Target, a DUF2190 family protein: MPERRITVAKNYVEDGKTIEIVATTSLKSGDLVQVGDMFAVAVTDIAAGSAGTGIAEGVFSIPKLTTEDIAVGKKVYLKDNVVQTDATGSLPYVGVVWAPAANGDETVPVKING

Starting nanobody: QVQLQESGGGLVQTGGSLRLSCKASGRTDIIFAIAWSRQAPGKQREFVASIEWSNGKPYYSGSVKGRFTVSRDNAKETVYLQMNDLKPEDSAVYYCAALKGQVIVLSRSSAAYWGRGTQVTVSS

The predicted pose of the binder on its target:
């Protein structure tokens, strides 16, 4: 196996898969939280004022605007605690749709930060 | 863009009180919450308290609960941190930050939407 110090670029810092977050309010496992201009998903329940882990990559089932049909690969944006394809109003970008969702579906798989 | 200005720091004896202010200006329509954090020399910045901008709901770390009160004045776009029963452990630079969501990242300090800080020193 190659030596560890040779297997990555010199400017490598970390894999970027998780980030430490401090909850300002109680969070439940699976909650989508905004971290500046990106998103994370809380790994566990996190009490207000406590630190926990947010997952900053991967595909998650996210509440969607129920009236939308959304195709794979569409960008989605957060409004009123659900995602939608319309970005009007400088809405925060959440990620890209990983599997289609139909009118009437309550959730959509989203690759966050993707 | 949001600009934040802290004030109200100073020197106080153990058991004393101070009130910090955080005045917000600019794009205040994007603020979900104002959070107070603090950093003592040689220590990591830690969460103190926060208040949701629209509804005034406060949250506290365990170390300050019962001693500190966060409040807001919507007309002045100002958040206050009332600090009572101060202890030497409370000595730090206090910062306010504007959050777009229910979390703050303290381990990777960012200057975006942070105030310049105000020093609080509690003498024994």
């Amino acid at each position: 196996m190659p030596e560890r110090r040779i297997t990555v670029a010199k400017n490598y810092v970390e894999d970027g898969k998780t980030i430490e977050i401090v909850a300002t309010t109680s969070l439940k496992s699976g909650d989508l939280v905004q971290v500046g201009d990106m998103f994370a998903v809380a790994v566990t329940d996190i009490a207000a004022g406590s630190a926990g882990t947010g997952i900053a990559e991967g595909v998650f089932s996210i509440p969607k605007l129920t009236t939308e049909d959304i195709a794979v690969g569409k960008k989605v944006y957060l409004k009123d605690n659900v995602v939608q394809t319309d970005a009007t109003g400088s809405l925060p970008y959440v990620g890209v749709v990983w599997a289609p969702a139909a009118n009437g579906d309550e959730t959509v798989p989203v690759k966050i930060n993707g | 863009q949001v600009q934040l200005q802290e004030s109200g720091g100073g020197l106080v004896q153990t058991g004393g009180s101070l009130r910090l202010s955080c005045k917000a200006s600019g794009r205040t329509d994007i603020i979900f919450a104002i959070a107070w954090s603090r950093q003592a020399p040689g220590k990591q910045r830690e969460f103190v308290a926060s208040i949701e901008w629209s509804n005034g709901k406060p949250y506290y770390s365990g170390s300050v609960k019962g001693r500190f009160t966060v409040s807001r004045d919507n007309a002045k776009e100002t958040v206050y941190l009332q600090m009572n029963d101060l202890k030497p452990e409370d000595s730090a630079v206090y910062y306010c930050a504007a959050l777009k969501g229910q979390v703050i990242v303290l381990s990777r300090s960012s200057a975006a939407y942070w105030g310049r800080g105000t020093q609080v020193t509690v003498s024994s």

The site ran along the target's Ile19 to Ala23 strand into the Thr24 to Leu27 loop, flanked by Glu14, Val33 to Asp37, and Ala48 to Ala51. The nanobody (numbered sequentially) laid CDR3 along that strand, with its Phe47 and Tyr59 near the loop. Every structure and binding outcome here was computed, and none was measured.

The first design mutated the binder's Gln102 to Asn and Leu106 to Lys, and the modeled complex suggested far looser binding than at the start. Gln102 had hydrogen-bonded to target Thr24, and Leu106 had rested against target Val22. The variant could not be placed reliably, leaving the responsible mutation unclear.

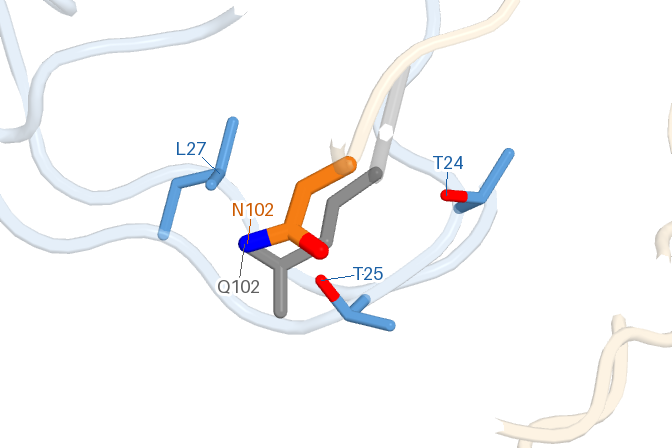
Gln102 to Asn near target Thr24, Thr25 and Leu27, with the old side chain gray, the new one orange and target residues blue. These views use one predicted model apiece and draw its polar contacts as dashes; a bond that most other predictions lack is treated as absent in the text.

With Val103 to Ile and Val105 to His, predicted affinity came out far behind the starting design. The valines had met a hydrophobic patch, Val103 at target Ile21 and Val33, and Val105 at target Ile19. No dependable complex emerged, perhaps because of the added bulk or polarity.

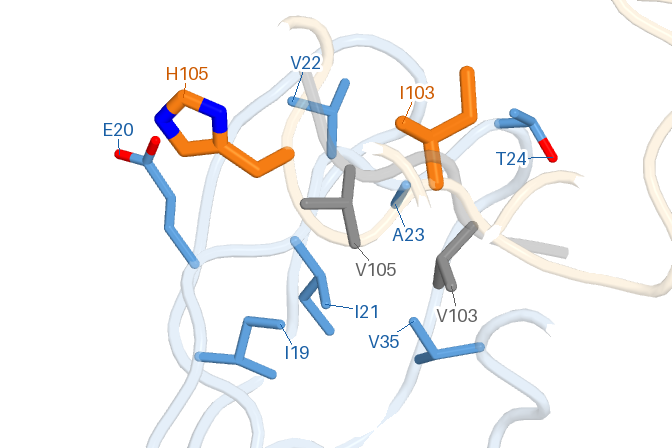
Val103 to Ile and Val105 to His, overlaid on the earlier pose, near target Ile19 and Ile21.

Relative to the start, Ser50 to Arg with Arg108 to Lys made the predicted interaction much weaker. Ser50 had grazed target Thr24, while Arg108 had formed a salt bridge with target Glu14. Lysine kept the charge, so crowding at position 50 was a plausible cause, though the pose was too uncertain to tell.

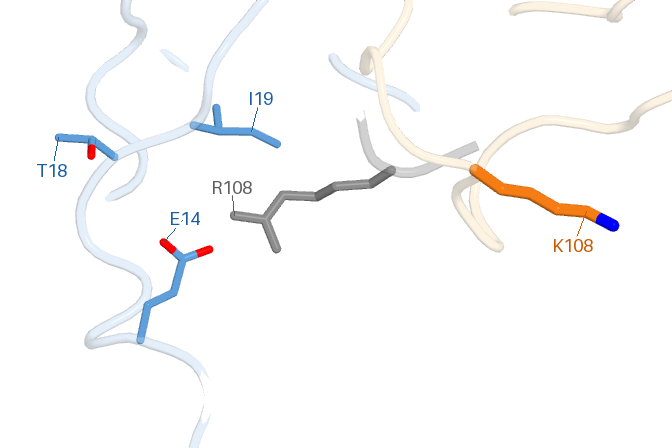
Arg108 to Lys near target Glu14, Thr18 and Ile19.

Gly101 to Ser with Ile104 to Val meant a large predicted loss for complex formation. Gly101 had lain lightly against target Thr24 and Gln34, and Ile104 had paired backbones with target Val22. The old contacts did not explain why such small changes left no clear binding mode.

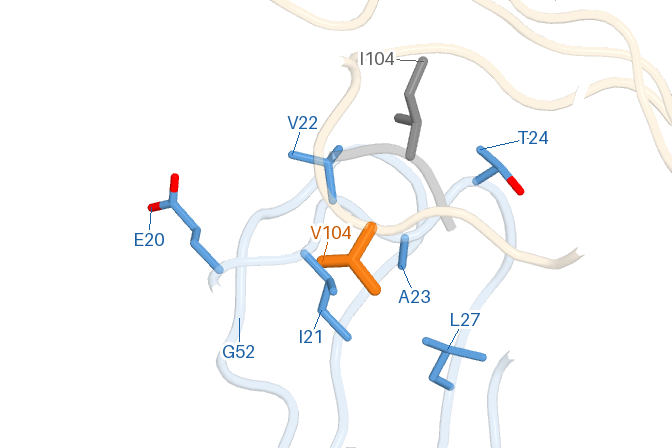
Ile104 to Val, overlaid on the earlier pose, near target Val22 and Thr24.

Lys100 to Leu with Leu106 to Lys was predicted to be strongly affinity-reducing, with no settled pose. Leucine could not keep Lys100's salt bridge to target Asp37, although the accompanying mutation beside target Val22 prevented a clean attribution.

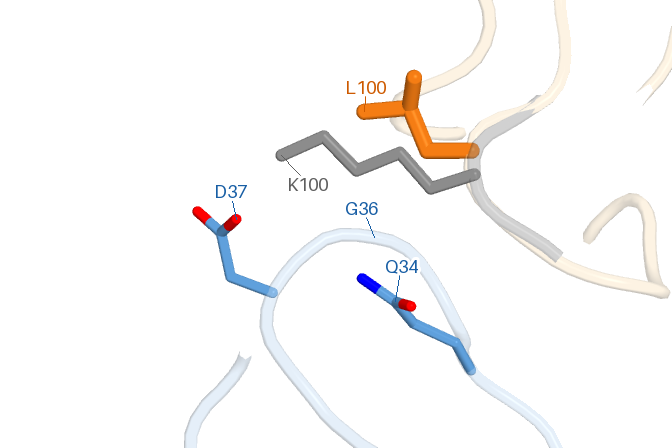
Lys100 to Leu near target Gln34, Gly36 and Asp37.

Next came Val103 to Leu and Ile104 to Trp, and the predicted outcome was a steep decline. Both positions had lain along target Ile21 and Val22. The replacements stayed hydrophobic, so shape may have been the problem, but there was no trustworthy structure to check.

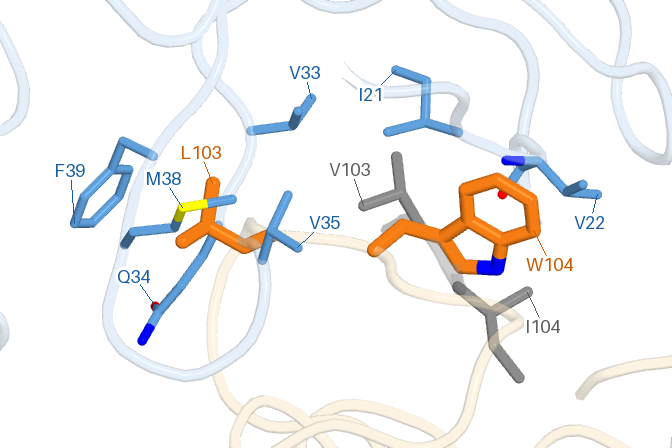
Val103 to Leu and Ile104 to Trp, overlaid on the earlier pose, near target Ile21, Val22 and Val33.

Modeling suggested that Tyr59 to Asn with Val105 to Trp greatly loosened binding. The first removed a ring from target Thr24, Thr25 and Ala48, and the second put a large one where valine had met target Ile19. Either could have explained the unresolved pose.

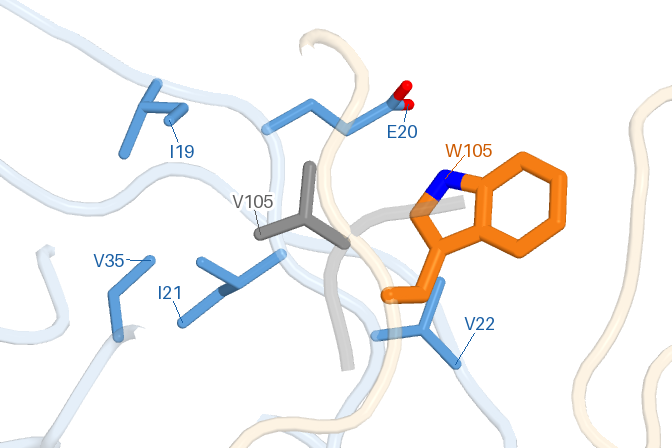
Val105 to Trp near target Ile19, Glu20 and Ile21.

For Ala33 to Val with Leu106 to Lys, predicted affinity came out ahead, making this the best design so far. The binder's new Val33 brushed target Thr24 and Thr25. Lys106 kept the contact with target Val22 and added backbone hydrogen bonding to target Glu20, whose negative charge may have suited it. Binder Ser50 also gained a hydrogen bond to the target's Thr24 backbone. Lys106 had appeared in two much weaker designs, so its partner mutations evidently mattered.

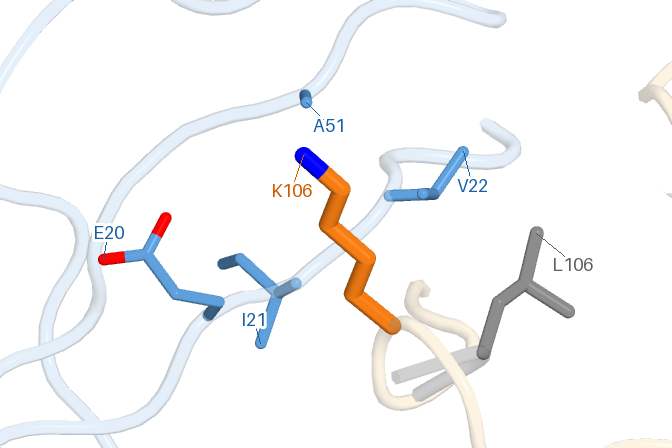
Leu106 to Lys near target Glu20, Val22 and Ala51.

Relative to that new best, Lys100 to Tyr with Gly101 to Ile made the modeled interaction far weaker. This removed the charge facing target Asp37 and added bulk near target Thr24 and Gln34. No credible pose remained to separate those effects.

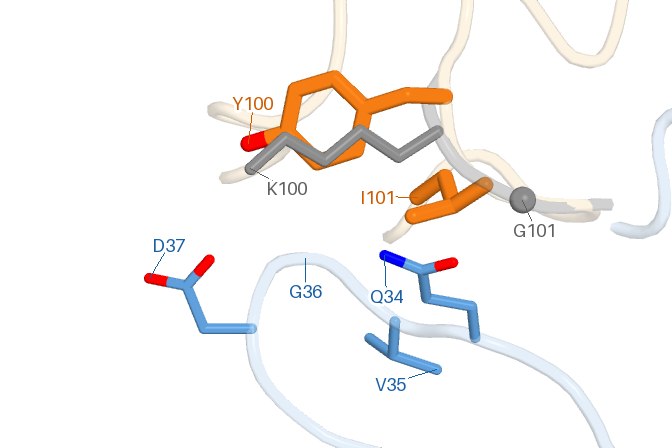
Lys100 to Tyr and Gly101 to Ile near target Gln34 through Asp37.

Phe32 to Ile with Ser50 to Lys brought a heavy predicted loss and no well-defined complex. Phe32 had made no consistent contact, so suspicion fell on the long lysine replacing a small hydrogen-bonding residue against target Thr24.

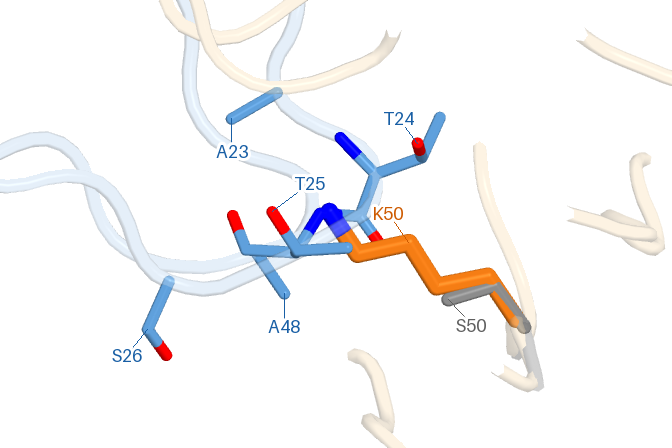
Ser50 to Lys, overlaid on the earlier pose, near target Ala23, Thr24 and Thr25.

Tyr59 to Phe with Ala111 to His was computed to be affinity-reducing. Phe59 still touched target Thr25 and Ala48 but lost Ser26, while His111 settled against target Gly36. The missing hydroxyl may have mattered, and new hydrogen bonds from CDR3 to target Gln34 apparently did not compensate.

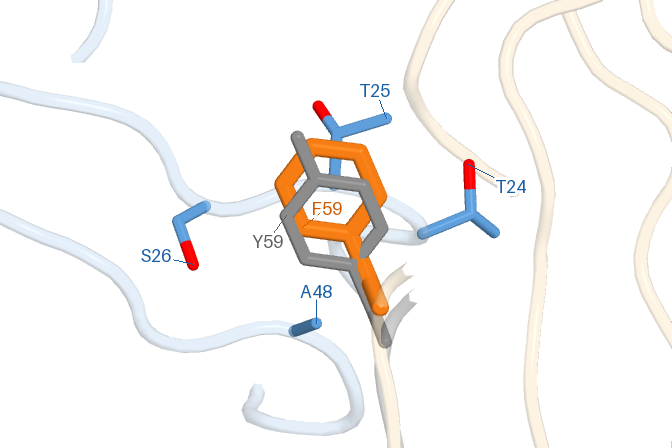
Tyr59 to Phe near target Thr25, Ser26 and Ala48.

The binder then took Ile104 to Phe and Ala111 to Asp, and predicted binding improved, so both were kept. Phe104 preserved the backbone pairing with target Val22 and the contact with target Thr24. Asp111 met target Gly36 more closely than alanine had, and Lys106 reached target Ala51. The fit may have been snugger, but neither mutation was tested alone.

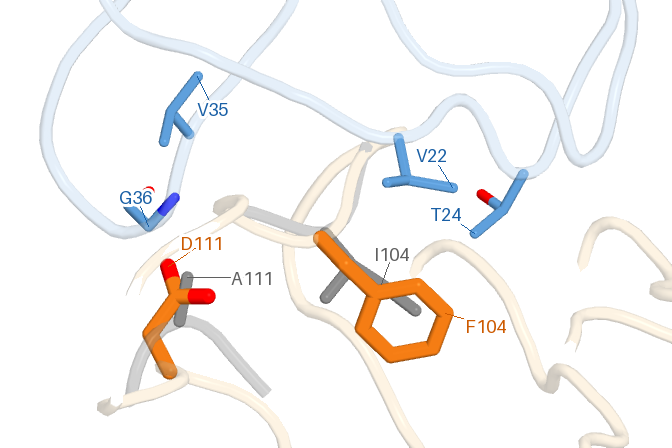
Ile104 to Phe and Ala111 to Asp near target Val22, Thr24 and Gly36.

The model suggested that Lys100 to Arg with Val105 to Gln loosened binding versus the best design so far. Arg100 kept the salt bridge to target Asp37 and added a hydrogen bond to the target's Gly36 backbone. Gln105 still touched target Ile19, and a polar amide on that hydrophobic surface seemed the likelier cost.

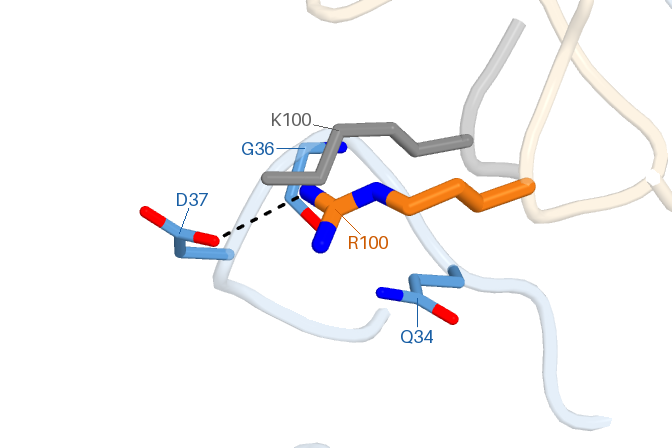
Lys100 to Arg near target Gln34, Gly36 and Asp37.

The predicted affinity of the Gln102 to Leu, Asp111 to Trp variant fell far behind, with no reliable placement. Leucine lacked the amide of Gln102, which had hydrogen-bonded to the target's Gln34 backbone, and tryptophan may have been too large beside target Gly36.

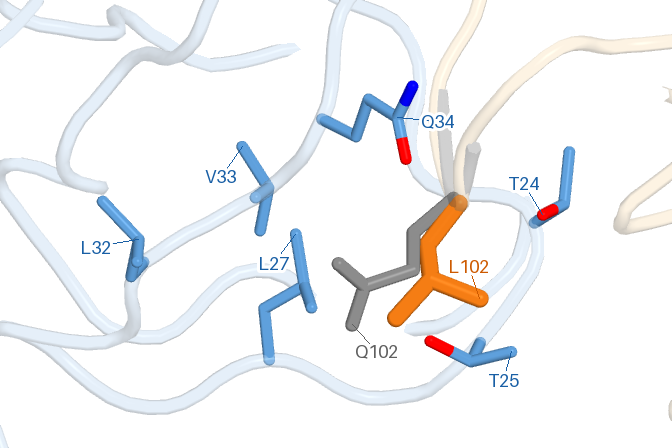
Gln102 to Leu near target Thr24, Leu27 and Gln34.

Against the same best design, Gly101 to Asp with Phe104 to Val made the predicted interaction weaker. Asp101 gained a backbone hydrogen bond to target Thr24, and Val104 stayed paired with target Val22. However, binder positions 47, 50 and 104 lost their packing against Thr24, and Lys100 lost its salt bridge to target Asp37, which plausibly outweighed the gains.

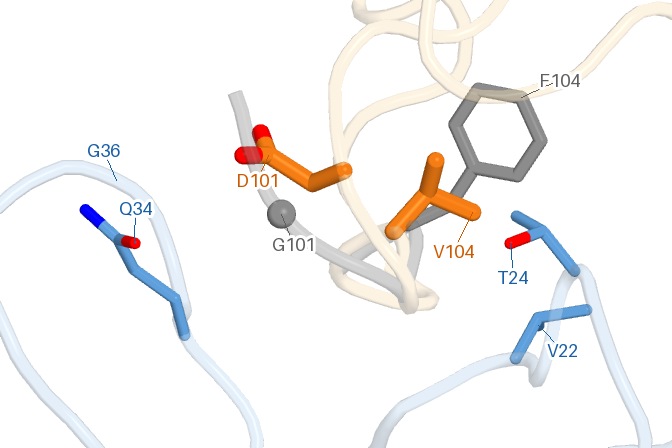
Gly101 to Asp and Phe104 to Val near target Val22, Thr24 and Gln34.

Leu99 to Asn with Arg108 to Ser produced a predicted loss. Asn99 sat closer to target Thr24, and position 108 had no stable contact before or after. Binder Phe47 and Ser50 again slipped off Thr24 and the Lys100 salt bridge vanished, suggesting a similar unfavorable shift.

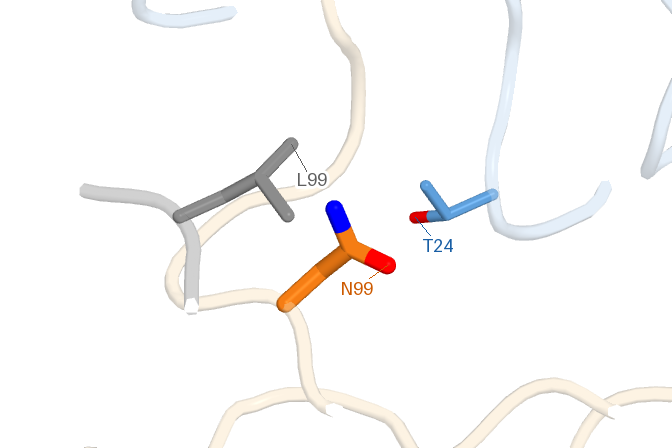
Leu99 to Asn near target Thr24.

Ser50 to His with Val105 to Glu was predicted to be sharply affinity-reducing, and the pose was indeterminate. A ring replaced the small serine at target Thr24, and a charge replaced the valine at target Ile19. Both echoed earlier losses at these positions.

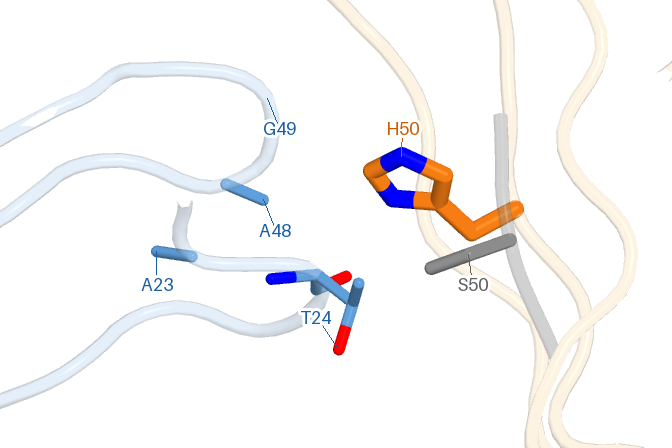
Ser50 to His near target Thr24, Ala48 and Gly49.

With Phe32 to Asn and Lys100 to Arg, the predicted outcome was an improvement, and both were carried forward. Position 32 stayed clear of the target, while Arg100 again engaged both target Asp37 and the Gly36 backbone, as its broad guanidinium group allows. This strengthened the suspicion against the earlier Gln105, though Asn32 may have helped indirectly.

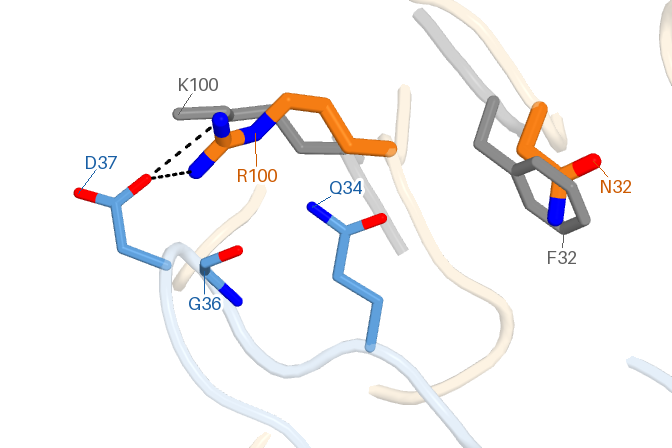
Lys100 to Arg and Phe32 to Asn, with target Gln34, Gly36 and Asp37.

The modeled complex suggested that Gln102 to Asn with Ser107 to Gly tightened binding further, and both were kept. Asn102 retained the hydrogen bonds to target Thr24 and added one to target Thr25. Gly107 made no lasting contact but may have let the loop relax. Asn102 had also been in the much weaker first design, so its value probably depended on context.

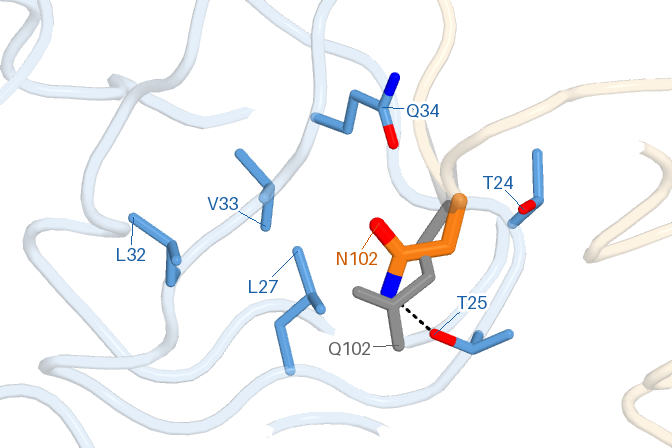
Gln102 to Asn near target Thr24, Thr25 and Leu27.

That design was the best overall, with a confidently modeled interface and far stronger predicted binding than the start. It carried Asn32, Val33, Arg100, Asn102, Phe104, Lys106, Gly107 and Asp111.

Final nanobody: QVQLQESGGGLVQTGGSLRLSCKASGRTDIINVIAWSRQAPGKQREFVASIEWSNGKPYYSGSVKGRFTVSRDNAKETVYLQMNDLKPEDSAVYYCAALRGNVFVKGRSSDAYWGRGTQVTVSS

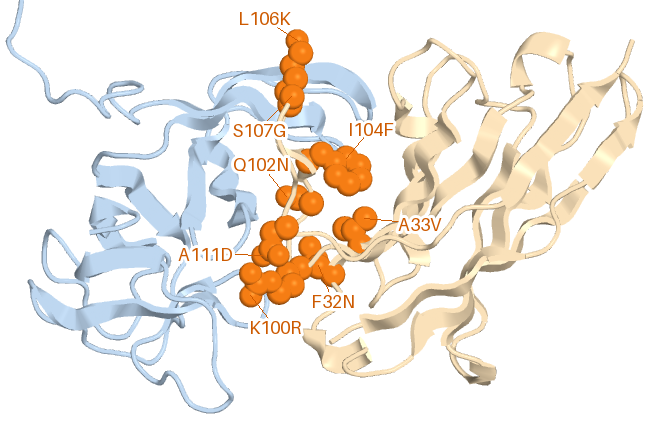
The whole final complex, with the target pale blue, the binder pale orange and side chains that differ from the start as orange spheres.

For this target, the predictions favored a CDR3 that paired like an extra strand, with the backbones of binder positions 102, 104 and 106 bonded to target Thr24, Val22 and Glu20. They favored a small amide at 102, an aromatic ring at 104, and compact valines at 103 and 105 against target Ile21 and Ile19. Positive side chains at 100, 106 and 108 suited target Asp37, Glu20 and Glu14. Binder Phe47, a small hydroxyl at 50 and Tyr59 held the region around target Thr24 and Ala48.

The predictions argued against bulk at 50, polar or large residues at 105, replacing Gly101, and losing the charge at 100. Binder Asp111 was tolerated, although it ended up near the like charge of target Asp37. Since mutations always came in pairs, these position-by-position preferences remained inferences.